Designing a minibinder against Bacillus subtilis YqkB

The target was YqkB, an uncharacterized protein from Bacillus subtilis, and the sequence used may be a single domain of it. The site combined a short helical stretch with neighbouring loops and strands, and the binder was a 65-residue miniprotein that met it with two helices. Every structure and binding effect described here was computed, not measured.

Target sequence: MNIHVTDAAKQALQQAFDANPGKKAQLRYDAEGCGCAVSGVPTIWLAEELTGQCEQLETNGIPLYIQSSQKVFFDDQMTIDYNEKAKTLALKSPAEMLSPRMSILVK

Starting binder: SPEEEEYLRAILEEVIILLELYREFRARLRRASSSRERRYYRRIYRRIRRRLREYRRNAGVDIDV

Predicted starting complex, target first:
Amino acid sequence: MNIHVTDAAKQALQQAFDANPGKKAQLRYDAEGCGCAVSGVPTIWLAEELTGQCEQLETNGIPLYIQSSQKVFFDDQMTIDYNEKAKTLALKSPAEMLSPRMSILVK
Amino acid sequence: SPEEEEYLRAILEEVIILLELYREFRARLRRASSSRERRYYRRIYRRIRRRLREYRRNAGVDIDV
């Protein structure tokens, strides 16, 4: 599983890392964000401890993790971009927009 | 060994999560009302099943999928 992070997205993520020293970033399919227990949206979690069996994602310089069971919700190739208008991250694959507004959630 | 026990516990925790998701997405696939929803749920369902079969094969976990 490989994620390309654009330069603008790297800047946004680095600002979040700088504001939250000692926390690790984890890509998750967050069911709480949608109000439905079985439906969810992609989210970046910043937490001091990783949840469950985590692996480090292959990225171009951003330390990002995923819980192994969460990989079923994501594609093998993805891009994290930054939506300048919305001031949020976005997650996409070659075929589709996976999330046009991906939040960073501090835990 | 303690290390082997910790590894197996971690695997079983992930397998339990995947089994719950598997049942859930199978039910969603059966109830899907649109072709787009059905295609999405089928994609996730197939990924979950593939992952469970990998655990069964690689870790010797007794999984019926």

On the binder's first helix, A10 and E14 met target Q53, while E14, I17 and L18 gathered around target S69. Further along, L21 and F25 covered target F73, and R28 reached target V38. On the second helix, Y40 hydrogen-bonded to target Y29, I44 and I48 rested on target F73 and V72, and R43 and R47 formed salt bridges with target E96 and D75, respectively. This design was the first running best. Each variant was made by mutating the running best binder and was compared with it.

The first variant, E24->V with R43->Y, ranked far lower. It could not be placed confidently on the target. Binder E24 had made no steady contact, whereas R43 had paired with target E96, so losing that positive charge was the likelier cause.

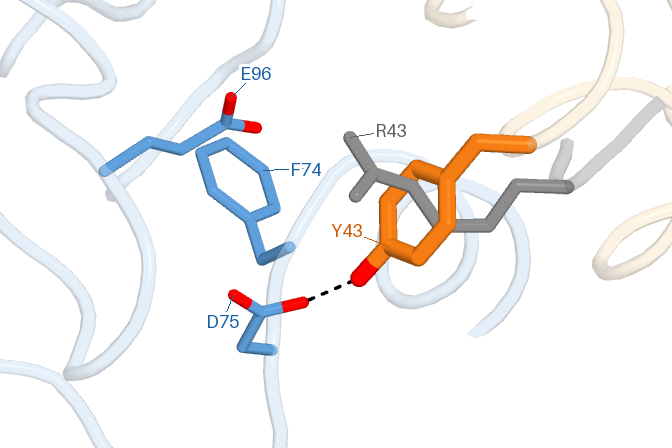
R43->Y near target F74, D75 and E96, with the old side chain gray, the new one orange and the target's residues blue. Dashes in these pictures mark polar contacts in a single prediction; the text follows the consensus of the predictions, so the two can differ.

R43->H with I44->S also ranked far lower, again without a reliable pose. Histidine is shorter than arginine and mostly neutral, and serine lacks the greasy bulk that isoleucine had laid against target F73. Either loss could have been responsible.

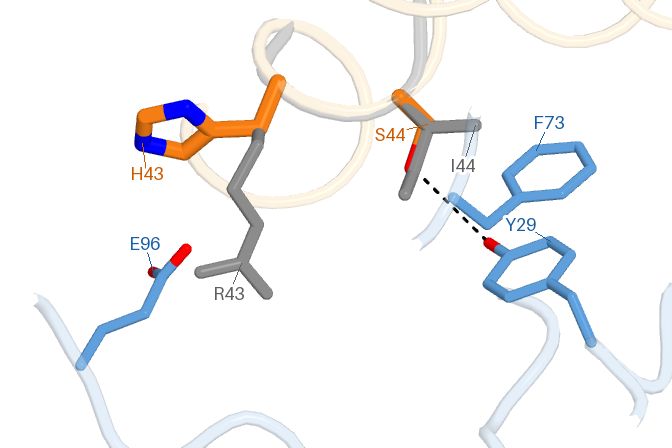
I44->S and R43->H with target Y29, F73 and E96, the old binder laid onto the new pose.

With E14->H and R43->H, the modelled interaction became much weaker, and the binder's placement was uncertain. The mutations removed both the glutamate that hydrogen-bonded to target Q53 and S69 and the arginine facing target E96. Replacement of R43 was the common thread so far, although it had never been tested alone.

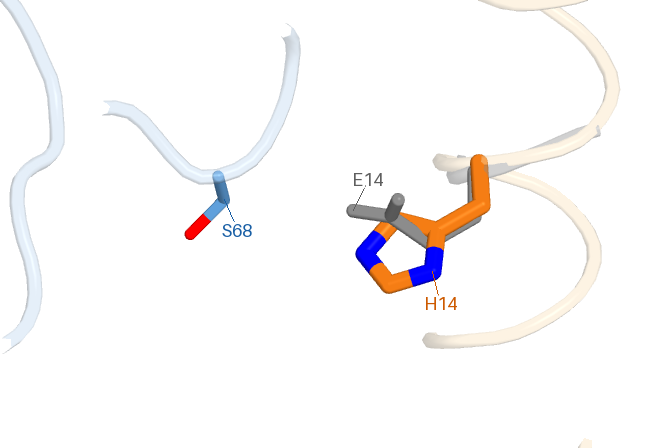
E14->H beside target S68, the old binder laid onto the new pose.

E14->I with Y40->V ranked far higher and became the running best. Binder I14 traded hydrogen bonds for close contact with target Q53, S68 and S69, while V40 gave up the bond to target Y29 and leaned on target V38. Binder E13 also settled against Q53. A buried polar group must shed its water, a cost that hydrogen bonds do not always repay. Nonpolar contact may therefore have been the better bargain, though the two mutations' shares could not be separated.

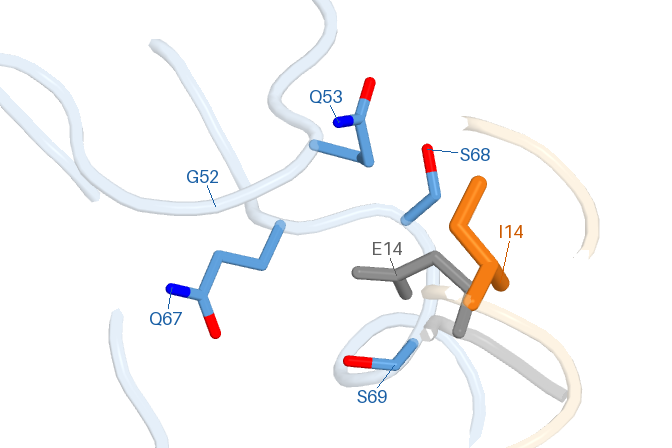
E14->I among target G52, Q53, Q67, S68 and S69.

E13->L with E37->A left the ranking about level and was not kept. Leucine still lay against target Q53 but could not hydrogen-bond to it, and alanine only grazed target V38, where glutamate had made fuller contact. Neither glutamate seemed essential.

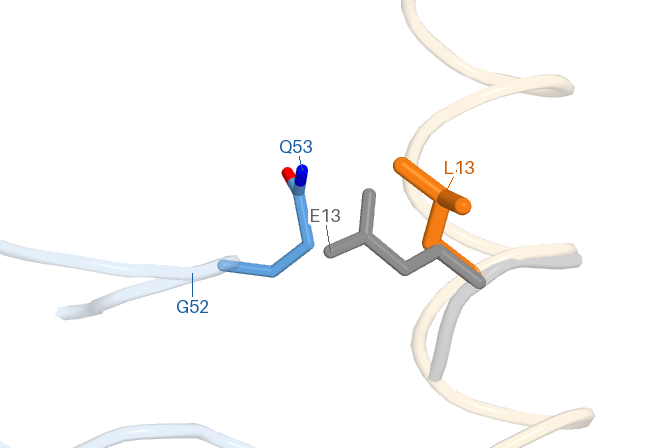
E13->L beside target G52 and Q53.

V40->F with I48->T strengthened the modelled interaction, and both mutations were carried forward. Phenylalanine reached target Y29, restoring an aromatic ring at binder position 40 without the original hydroxyl. Threonine kept isoleucine's contact with target V72, and binder I44 now touched V72 too. The pairing of rings was a plausible source of the gain, but T48 may have contributed.

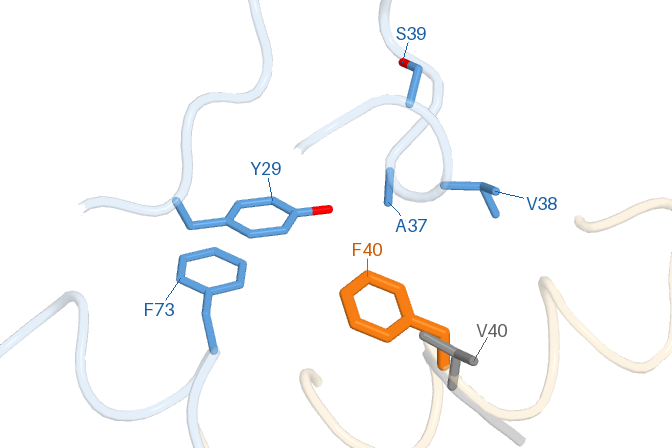
V40->F with target Y29, A37, V38, S39 and F73.

R28->Y with R36->W ranked far lower, and no dependable pose emerged. Binder R28 had only brushed target C36, and binder R36 had no steady partner, so the old contacts did not explain the fall.

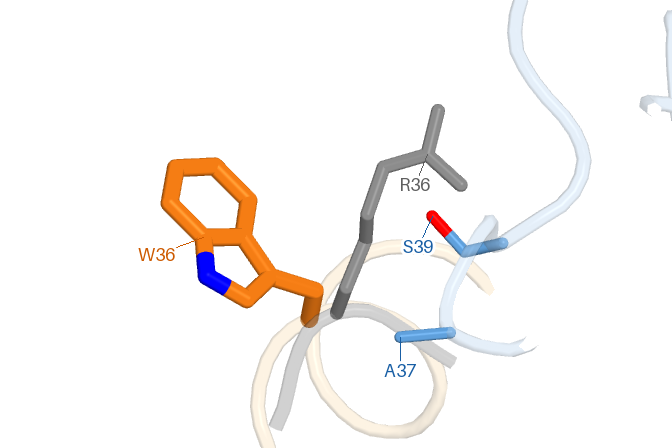
R36->W near target A37 and S39, the old binder laid onto the new pose.

The modelled interaction weakened with L21->I and F40->M. Binder I21 kept target F73 and added V72, but methionine merely skimmed target Y29 and S39, and binder I44 and T48 both lost V72. A flexible chain may have been a poor substitute for the flat ring, or the branching of isoleucine may have shifted the helices.

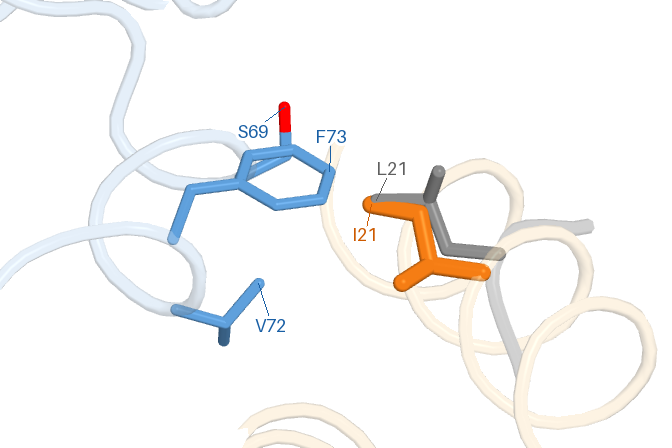
L21->I with target S69, V72 and F73.

I14->E with F40->Y, which restored two starting residues, ranked far lower. Glutamate again hydrogen-bonded to target S69 and tyrosine to target Y29, while binder E13 lost target Q53 and binder T48 lost target V72. This mirrored the earlier gain at these two positions and suggested that the added hydrogen bonds did not pay for burying the polar groups.

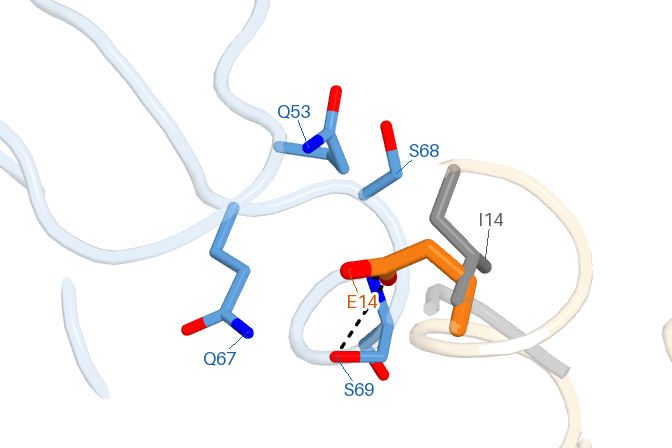
I14->E among target Q53, Q67, S68 and S69.

F40->K with R51->M ranked lower. Lysine replaced the ring contact with a hydrogen bond to target Y29, and binder R47 lost its bond to the backbone of target V72. Methionine removed a positive charge from beside target K71 but made only glancing contacts. Any relief of repulsion was apparently outweighed, perhaps by the loss of the ring.

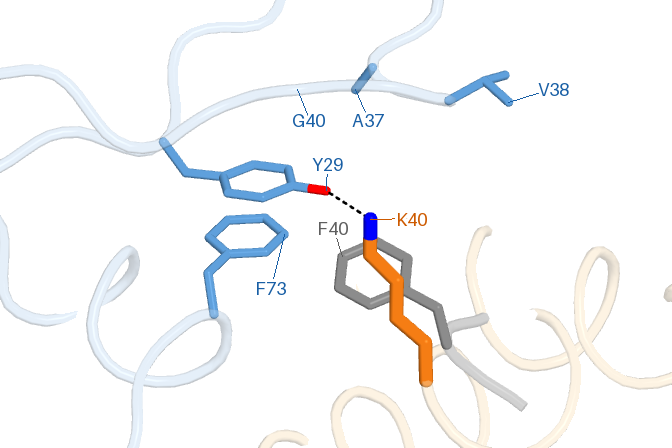
F40->K with target Y29, A37, V38, G40 and F73.

R28->V with Y41->I made the modelled interaction much weaker and left no trustworthy pose. Both original residues had only lightly touched the target between C36 and V38, so the contacts again offered little explanation. Both variants that replaced binder R28 had fallen sharply, hinting at a role for its charge or reach.

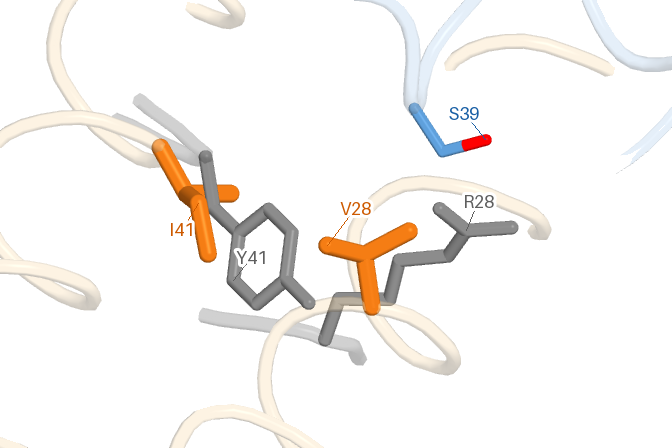
R28->V and Y41->I near target S39, the old binder laid onto the new pose.

A10->R with I14->D ranked slightly lower. Aspartate exchanged isoleucine's broad contact for a hydrogen bond to target S68. Binder R10 stayed against target Q53 and added a backbone hydrogen bond, while binder R28 and Y41 gained bonds to the backbone of target A37 and V38. These gains may have softened the loss, and an acid at position 14 was evidently not always very costly.

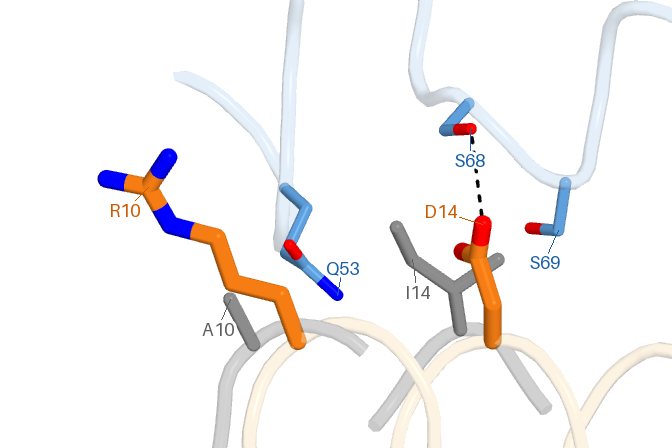
I14->D and A10->R with target Q53, S68 and S69.

After A10->R and I11->V, the ranking was essentially unchanged, and the running best stood. Arginine rested on target Q53 as alanine had, and binder position 11 made no steady contact with either side chain. Since R10 appeared tolerated, D14 was the likelier cause of the preceding small drop.

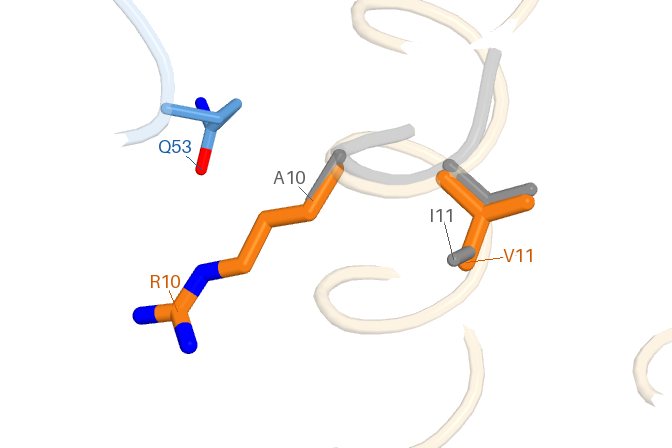
A10->R and I11->V beside target Q53.

E13->W with R43->N ranked far lower, with no convincing placement of the binder. Bulky tryptophan replaced a hydrogen-bonding partner of target Q53, and neutral asparagine could not form a salt bridge with target E96. Position 13 had accepted leucine, so suspicion fell again on the loss of R43, although tryptophan may also have been too large.

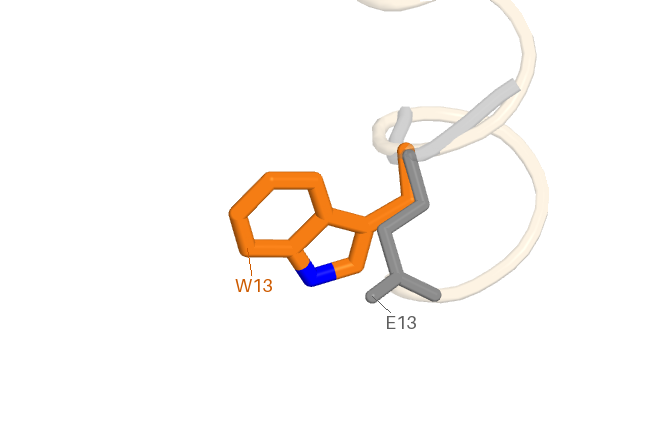
E13->W, the old binder laid onto the new pose, with no target residue close enough to be drawn.

F25->Y with R51->M gave a stronger modelled interaction and became the running best. Tyrosine kept a ring against target F73. Methionine removed the like charge near target K71 and this time lay properly against target V72, while binder Y41 gained contact with target V38. Exchanging repulsion for nonpolar contact was a reasonable explanation, provided that K40 had masked the benefit earlier, but Y25 may have shared the credit.

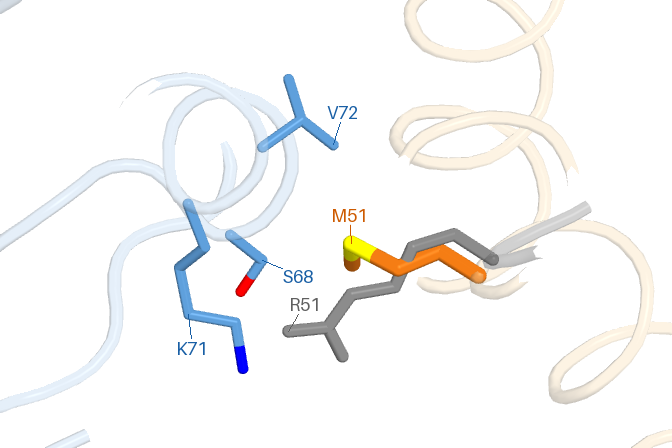
R51->M with target S68, K71 and V72.

E37->A with R47->N ranked lower. Alanine still touched target V38. Asparagine kept the contact and backbone hydrogen bond with target V72, but lost arginine's bond to the backbone of target F74 and its salt bridge with target D75, which binder R43 took up. Because E37->A had appeared in a neutral variant, the shorter, uncharged residue at 47 was the probable cause.

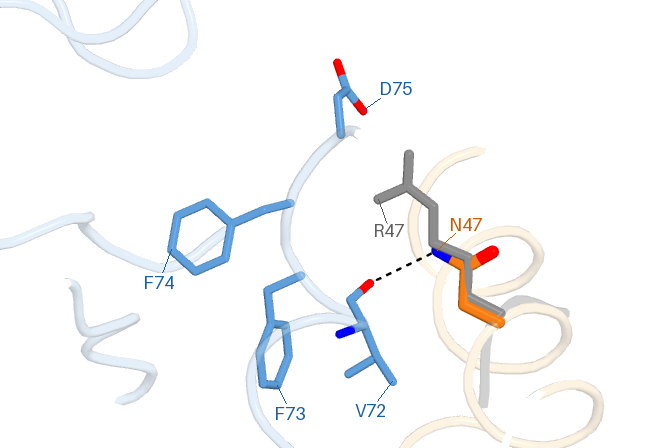
R47->N with target V72, F73, F74 and D75.

The best design overall carried E14->I, F25->Y, Y40->F, I48->T and R51->M. It ranked far higher than the start, and its interface was predicted with confidence.

Final binder: SPEEEEYLRAILEIVIILLELYREYRARLRRASSSRERRFYRRIYRRTRRMLREYRRNAGVDIDV

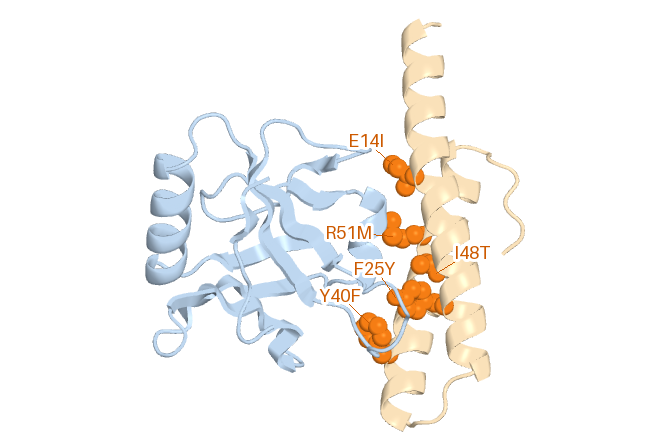
The whole final complex, with the target pale blue, the binder pale orange and the side chains that differ from the start as orange spheres.

The predictions favored a largely nonpolar centre, with binder L21, Y25, I44, T48 and M51 covering target V72 and F73. Beside it, they favored isoleucine at binder position 14 against target Q53 and S68, with I17 and L18 over target S69. At binder position 40 they favored phenylalanine, which first met target Y29 and finally lay against V38 and S39. Long, positive side chains at binder positions 43 and 47 suited target E96 and D75, with R47 also bonding to the target's backbone.

The predictions argued against replacing R43, R47 or, for less clear reasons, R28 in the binder. They also disfavored pairing E14 with Y40, placing a flexible chain at position 40 and, more tentatively, leaving a positive charge beside target K71. Because mutations always came in pairs, each preference at a single position remained an inference.